Student: The target is a KilA-N domain-containing protein from Enterobacteriaceae: MTQFQLALIAKEVDGEVIHLRTKDGYINATAMCKSAGKLLADYTRLKTTQDFFDELSRDMGIPISELIQSFKGGRAENQGTWVHPDIAINLAQWLSPKFAVQVSRWVREWMSG

The starting antibody Fv is: VH: QVQLQESGAELMKPGASVKLSCKTSGYTFTDSFIEWLKQRPGHGLEWVGEISPKKGRTKYNEKFKGRATFTADTSSNMAYMQLSSLTTEDSAIYYCARRRPKFGSALDYWGQGTSVTVSS VL: DIVMTQSPSSLSVSAGEKVTLSCKSSQSKPDDDLGSRFLAWYQQKPGQAPKLLIYGASTRYSGVPDRFTGSGSGTDFTLTISSVQAEDLAVYYCQNLNWGSLTFGAGTKLELK

Co-folded model of the target and the binder:
Amino acid sequence: MTQFQLALIAKEVDGEVIHLRTKDGYINATAMCKSAGKLLADYTRLKTTQDFFDELSRDMGIPISELIQSFKGGRAENQGTWVHPDIAINLAQWLSPKFAVQVSRWVREWMSG
Amino acid sequence: QVQLQESGAELMKPGASVKLSCKTSGYTFTDSFIEWLKQRPGHGLEWVGEISPKKGRTKYNEKFKGRATFTADTSSNMAYMQLSSLTTEDSAIYYCARRRPKFGSALDYWGQGTSVTVSS
Amino acid sequence: DIVMTQSPSSLSVSAGEKVTLSCKSSQSKPDDDLGSRFLAWYQQKPGQAPKLLIYGASTRYSGVPDRFTGSGSGTDFTLTISSVQAEDLAVYYCQNLNWGSLTFGAGTKLELK
């Protein structure tokens, strides 16, 4: 994920820094939700979110349990729920209707091509 | 119909290697994961690990890491487990099972099991 | 490192009785934020491979009779058989998924008097 893409996500979830994991590019979804004043569990329990996870897992050949990784213990910087970048973008749309509108417009412009 | 057909029983000596096969049919092989499981009498079910045929990604139970190797052949819809350095504690029934993303953790179809006996 | 504890280890009941099997997870919070989604129950009859009964803690798999009901959340899960029949003689396993690793309970053996 580029610095531009990270800055756009941070702006739309009212966050200053998106917590990116250097080894694989995973993003701290717990931190994203805290920045937006929302709970990650409210996103993950939605049927539409679970359907998105199932399709992403099927498409990528990666189990959901590896696309979403929760850490409760250990070092503080590693704690929270870390998600694949595609999940982070979907989460950002749930966190920010403004971002969801922007994503929809980007997709429409790309399809007009 | 979805089917997972496992290879026949194996009689092995300690120190040898065994390769078990799991032939799948009735579904798109690359849309699911294959889990390998071990069951000794009186010991219940133990997860050996999994393979994603789509990308060839593997994950192993630490107990078996270094001894178990999973492969998949998407042209023949075959999954394989090789287990090396066999001991009598490896005597068990080994299952392959399908895990679909939409069923979360659940294994909806199972092979019939392959009996592996390790004795001197 | 989740341990799944099943109780009782065995029980003997008469046909028509209601039984409740317990499955407890050793973790107060699973690695995955998907709630009960990663809890499954299996039935294994003598000489056969296990068969899926319940997934997502409470959803019956196709073809499973209505007498089988899964419930629970968090760390405590139950399988209830409302009226035990002769064909229900089996070992019942619960199973969880934690960070890509599958963990099974030791099983509950159901016997008929």

Where do they meet?

Tutor: On a patch of target helix, loop and strand. HC and LC mark the antibody's heavy and light chains, each numbered sequentially; unprefixed residues are the target's. HC F33 lies against G61, I62 and P63, flanked by salt bridges from HC D31 to R58 and HC R57 to E66. LC W99 covers Q69 and F71. Every structure and binding verdict here is computed, not measured.

Student: What does a step with HC D31S, F33Q and K102G plus LC F38I do?

Tutor: It is predicted to bind worse than the start, our template, and has no reliable pose. Losing the R58 salt bridge, the ring against P63 and HC K102's contact with D54 could each contribute.

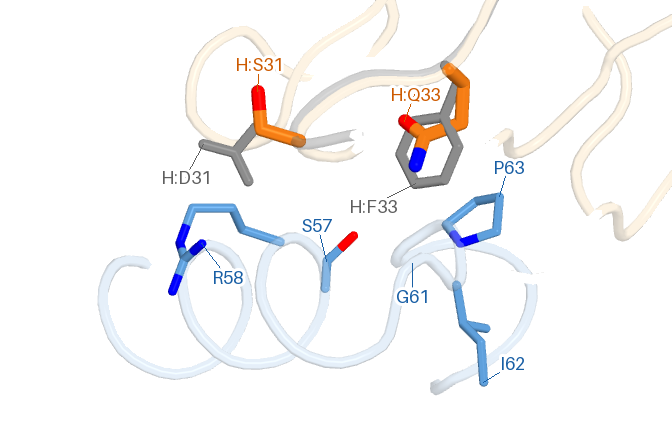
HC F33Q and D31S overlaid on the template pose near R58 and P63, with old side chains gray, new ones orange and target residues blue. The close-ups each come from a single predicted structure, whose polar contacts are dashed; some don't hold up in repeat predictions, and the text doesn't count them.

Student: And HC S52A, R57A and R99P?

Tutor: Predicted binding is weaker, with no dependable placement. Alanines cannot supply HC S52's hydrogen bond to the G61 backbone or HC R57's charge opposite E66, and proline may distort CDR-H3.

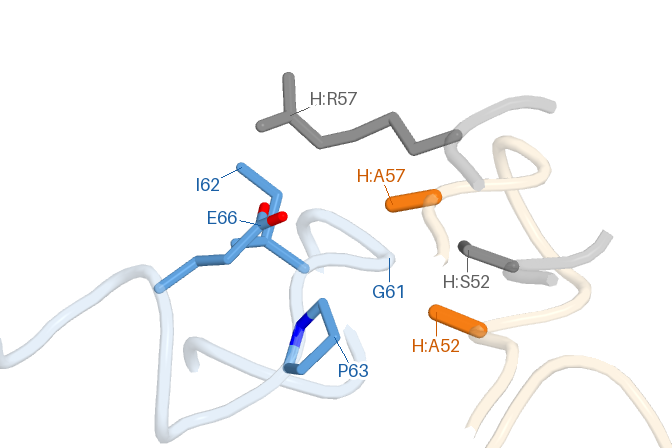
HC R57A and S52A beside G61, I62 and E66.

Student: HC D31Q, F33Y and K54Y with LC L97P?

Tutor: This is expected to be a weaker binder, its pose uncertain. Glutamine lacks the charge that pairs with R58, and tyrosine may disturb HC K54's hydrogen bonds to the R58 and D59 backbone.

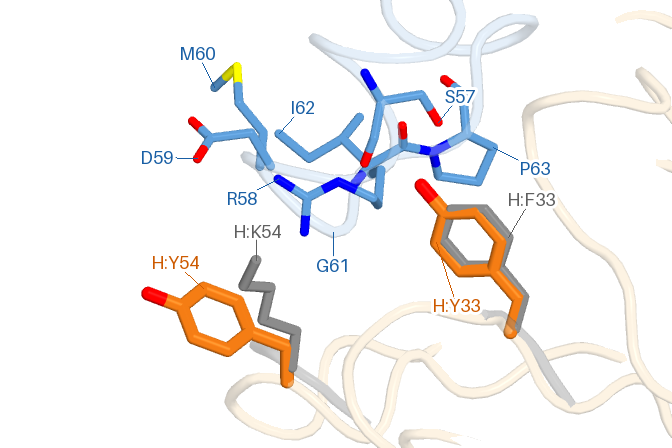
HC F33Y and K54Y overlaid on the template pose along target residues S57 to P63.

Student: HC S52A with LC W99Y?

Tutor: The pair is predicted to bind far more tightly and becomes the template. Locally, contacts shrink: the G61 hydrogen bond goes, and tyrosine keeps Q69 but loses F71. LC R37's salt bridge to D54 also goes. However, HC F103 in CDR-H3 now rests against Q50 and F53, its backbone hydrogen-bonding to D54. Smaller side chains may let the antibody settle differently, though neither mutation is isolated.

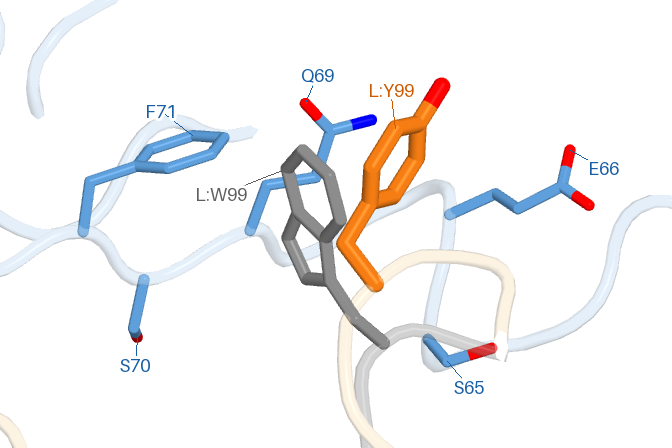
LC W99Y near Q69 and F71.

Student: HC P101K and F103Y with LC L34W?

Tutor: The variant is predicted to bind much worse, without a credible pose. Lysine brings positive charge near R58, while the larger side chains may crowd HC F103's seat by F53 and LC L34's against T44 and T81.

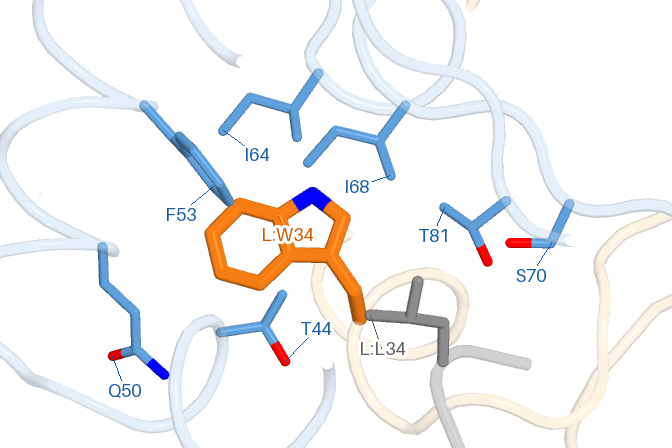
LC L34W near T44, F53 and T81.

Student: HC D31H with LC S28G, K29R and L34Y?

Tutor: Expect a much weaker binder; its position is unresolved. Histidine gives up the acid facing R58, and the CDR-L1 mutations alter residues touching K72, T44 and T81.

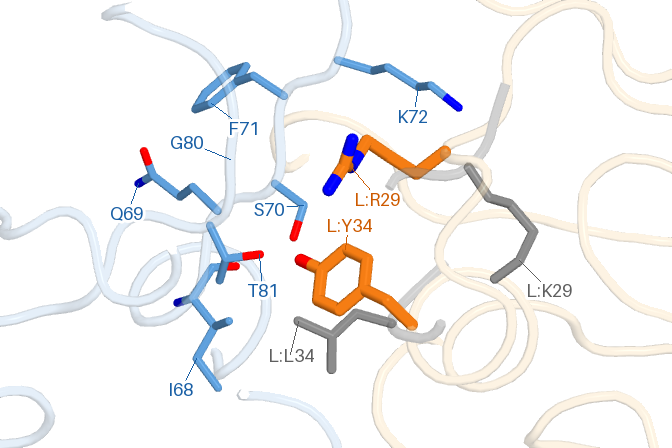
LC L34Y and K29R overlaid on the template pose near K72 and T81.

Student: HC D31Y, F33G and F103M?

Tutor: Predicted binding falls sharply, and no pose is convincing. The rings against P63 and F53 disappear along with the charge facing R58, so blame cannot be apportioned.

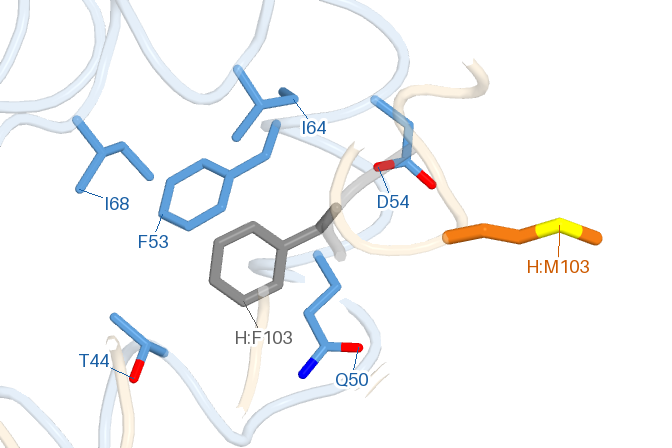
HC F103M overlaid on the template pose near Q50, F53 and I64.

Student: HC F33I and F103M with LC S28E and D32L?

Tutor: It is predicted to bind far more weakly, with no trustworthy pose. Isoleucine and methionine are hydrophobic but may not replace flat rings, and leucine cannot make LC D32's side-chain hydrogen bonds near T81.

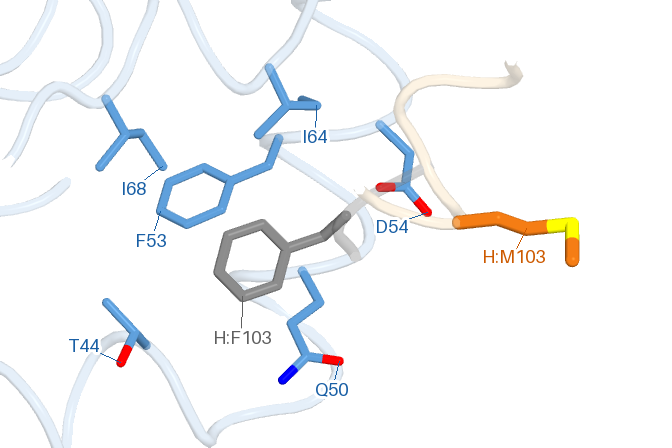
HC F103M overlaid on the template pose beside F53 and D54.

Student: HC R99K with LC D32E and N98Y?

Tutor: This one is predicted to bind better and is the new template. HC K99 grazes P63 and S65, as arginine does, and neither new LC side chain holds a lasting contact. Nearby, LC K29 gains S70 and LC P30 gains G80, so CDR-L1 may sit better. The mutated residues' own contacts don't explain the gain.

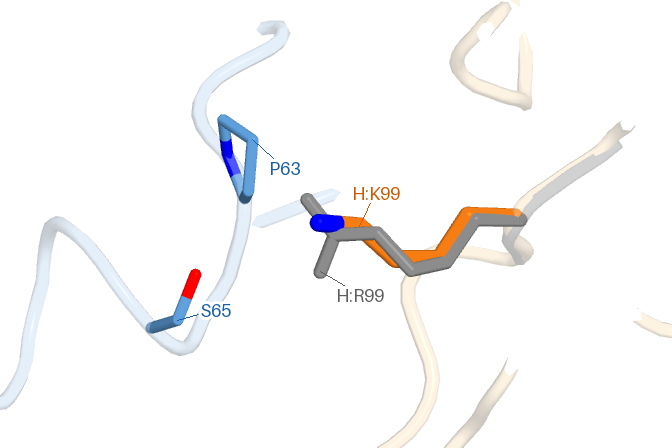
HC R99K near P63 and S65.

Student: HC K99R with LC Y98R, Y99W and G100N?

Tutor: That is expected to be a far weaker binder. Yet the arginines add hydrogen bonds to S65 and the S70 backbone, and tryptophan covers Q69 as well as F71. HC K54 loses D59 and LC P30 loses S70, suggesting that local gains disturb the wider fit.

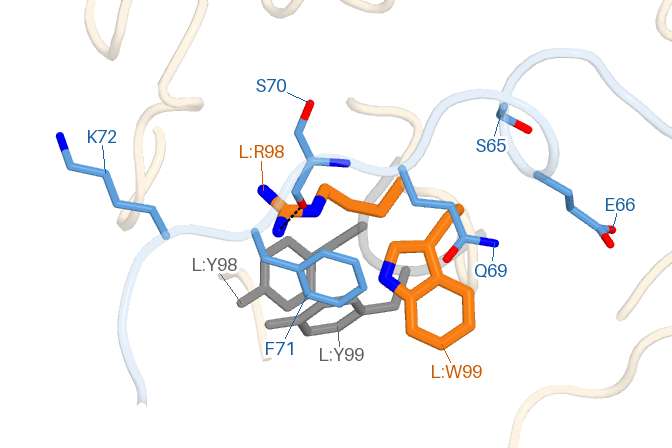
LC Y99W and Y98R near Q69, S70 and F71.

Student: HC F33I with LC R37Y and L97Y?

Tutor: It is predicted to bind much worse and finds no reliable placement. Branched isoleucine may fit poorly against P63, and tyrosine may be too bulky where LC L97 meets S65.

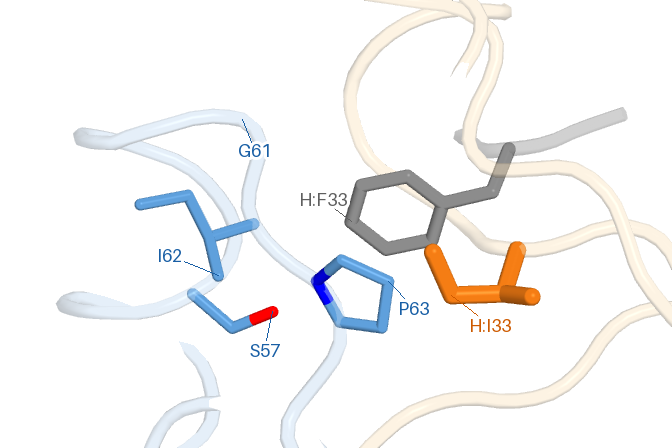
HC F33I beside G61, I62 and P63.

Student: HC D31W and R57Y with LC D33Q?

Tutor: Modelled binding is far weaker, and the pose is doubtful. Neutral aromatics cannot form the salt bridges to R58 and E66, a likelier cause than changing LC D33, which only brushes A41 and R45.

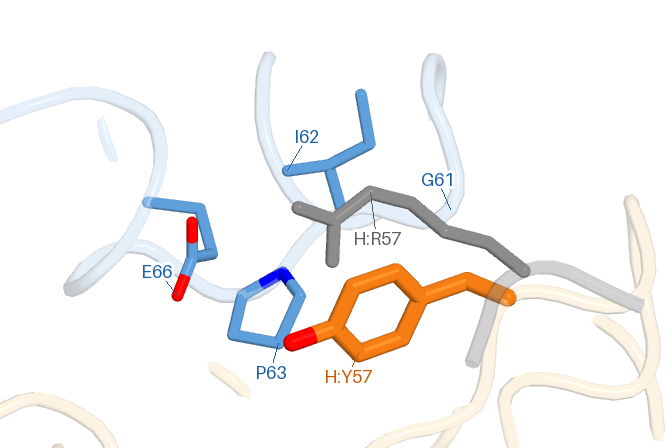
HC R57Y near I62 and E66.

Student: HC S32G and G104L with LC P30Y and R37M?

Tutor: These are predicted to bind more tightly together, and carry forward as the template. LC Y30 keeps K72 and G80, leaves F71, reaches T30 and Q79, and hydrogen-bonds through its backbone to S70, as LC D31 now does. LC M37 skims I64; neither HC position has steady target contact. Tyrosine's broad ring and backbone NH, which proline lacks, plausibly help, but the credit is shared.

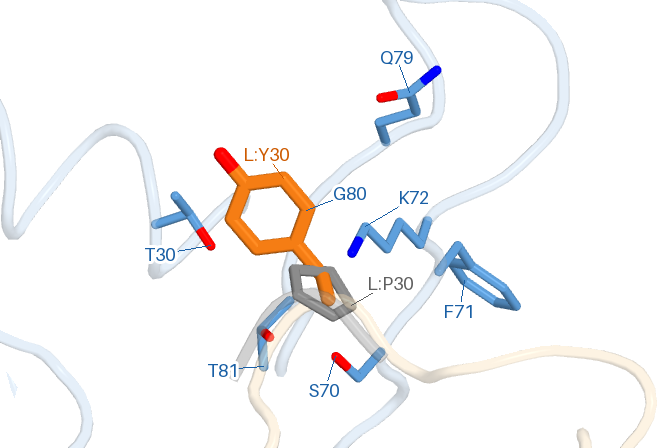
LC P30Y among T30, S70, K72, Q79 and G80.

Student: HC F33I, K55G and P101V with LC Y99N?

Tutor: A much weaker binder is expected, with no clear pose. The rings against P63 and F71 are gone, and valine may not reproduce proline's fit against S57 and R58.

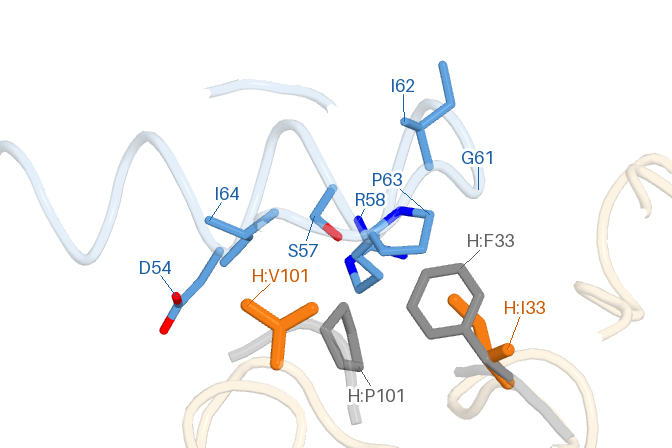
HC P101V and F33I overlaid on the template pose near S57, R58 and P63.

Student: HC P101G and K102P with LC K29F and F38Y?

Tutor: This is predicted to bind far worse. HC 101 leaves S57 and R58, and HC 102 loses its salt bridge to D54. LC F29 keeps S70, but LC Y38 loses I64. Moving the proline probably reshapes CDR-H3.

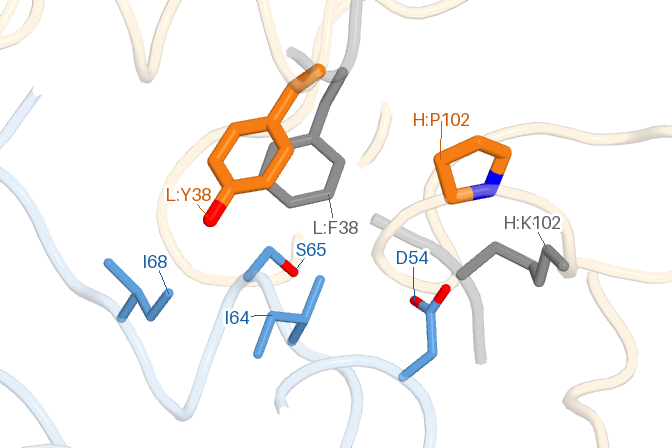
LC F38Y and HC K102P near D54, I64 and S65.

Student: HC F33W and K55A with LC Y30K?

Tutor: It is predicted to bind more weakly, in a shifted pose. Tryptophan touches P63 and E66 but leaves G61 and I62, while LC K30 and HC A55 hold no steady contact. HC P101 moves onto G61 and I62, and the R58 salt bridge breaks. The larger ring or the missing tyrosine could drive the shift.

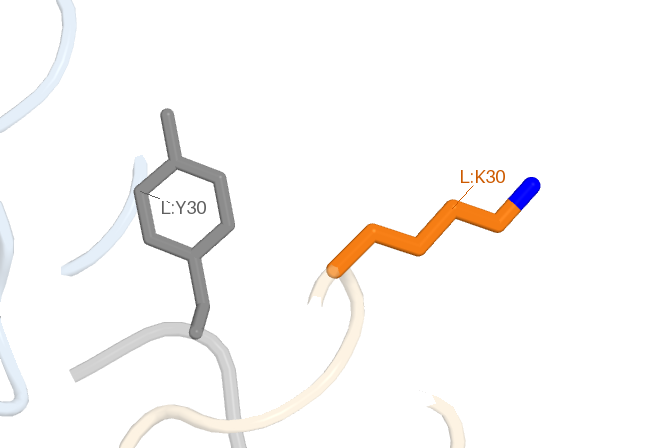
LC Y30K with the template overlaid on the variant's pose, and no target residue close enough to draw.

Student: Which design comes out best?

Tutor: The template carrying HC S32G, S52A, R99K and G104L with LC P30Y, D32E, R37M, N98Y and W99Y. It is predicted to bind far better than the start, with a confidently modelled interface: VH: QVQLQESGAELMKPGASVKLSCKTSGYTFTDGFIEWLKQRPGHGLEWVGEIAPKKGRTKYNEKFKGRATFTADTSSNMAYMQLSSLTTEDSAIYYCARKRPKFLSALDYWGQGTSVTVSS VL: DIVMTQSPSSLSVSAGEKVTLSCKSSQSKYDEDLGSMFLAWYQQKPGQAPKLLIYGASTRYSGVPDRFTGSGSGTDFTLTISSVQAEDLAVYYCQNLYYGSLTFGAGTKLELK

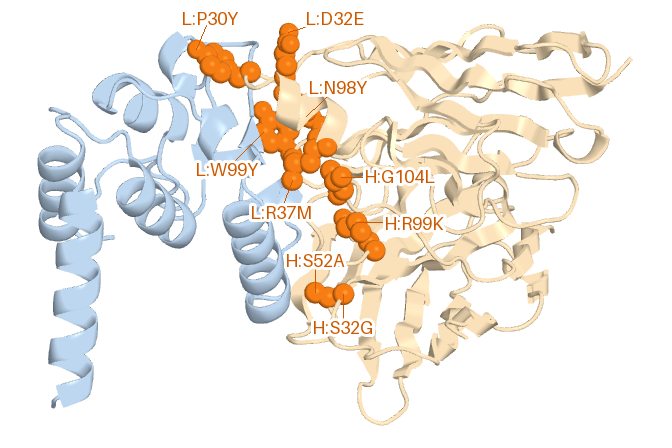
The final complex, with the target pale blue, the binder pale orange and side chains that differ from the start as orange spheres.

Student: So what does this target want?

Tutor: The predictions favor phenylalanine at HC 33 against G61, I62 and P63, and at HC 103 against Q50 and F53, with HC P101 beside S57 and R58. Around them, they favor complementary charges: HC D31 for R58, HC R57 and K59 for E66, and HC K102 for D54. On the light chain, they favor tyrosines at LC 30, by K72 and Q79, and LC 99, on F71, with backbone hydrogen bonds to S70.

They disfavor combinations that remove those salt bridges, replace the phenylalanines or HC P101, or put aromatics at LC L34 or L97. Since every step combines mutations, these preferences are inferences, firmest where losses recur, as at HC D31 and F33.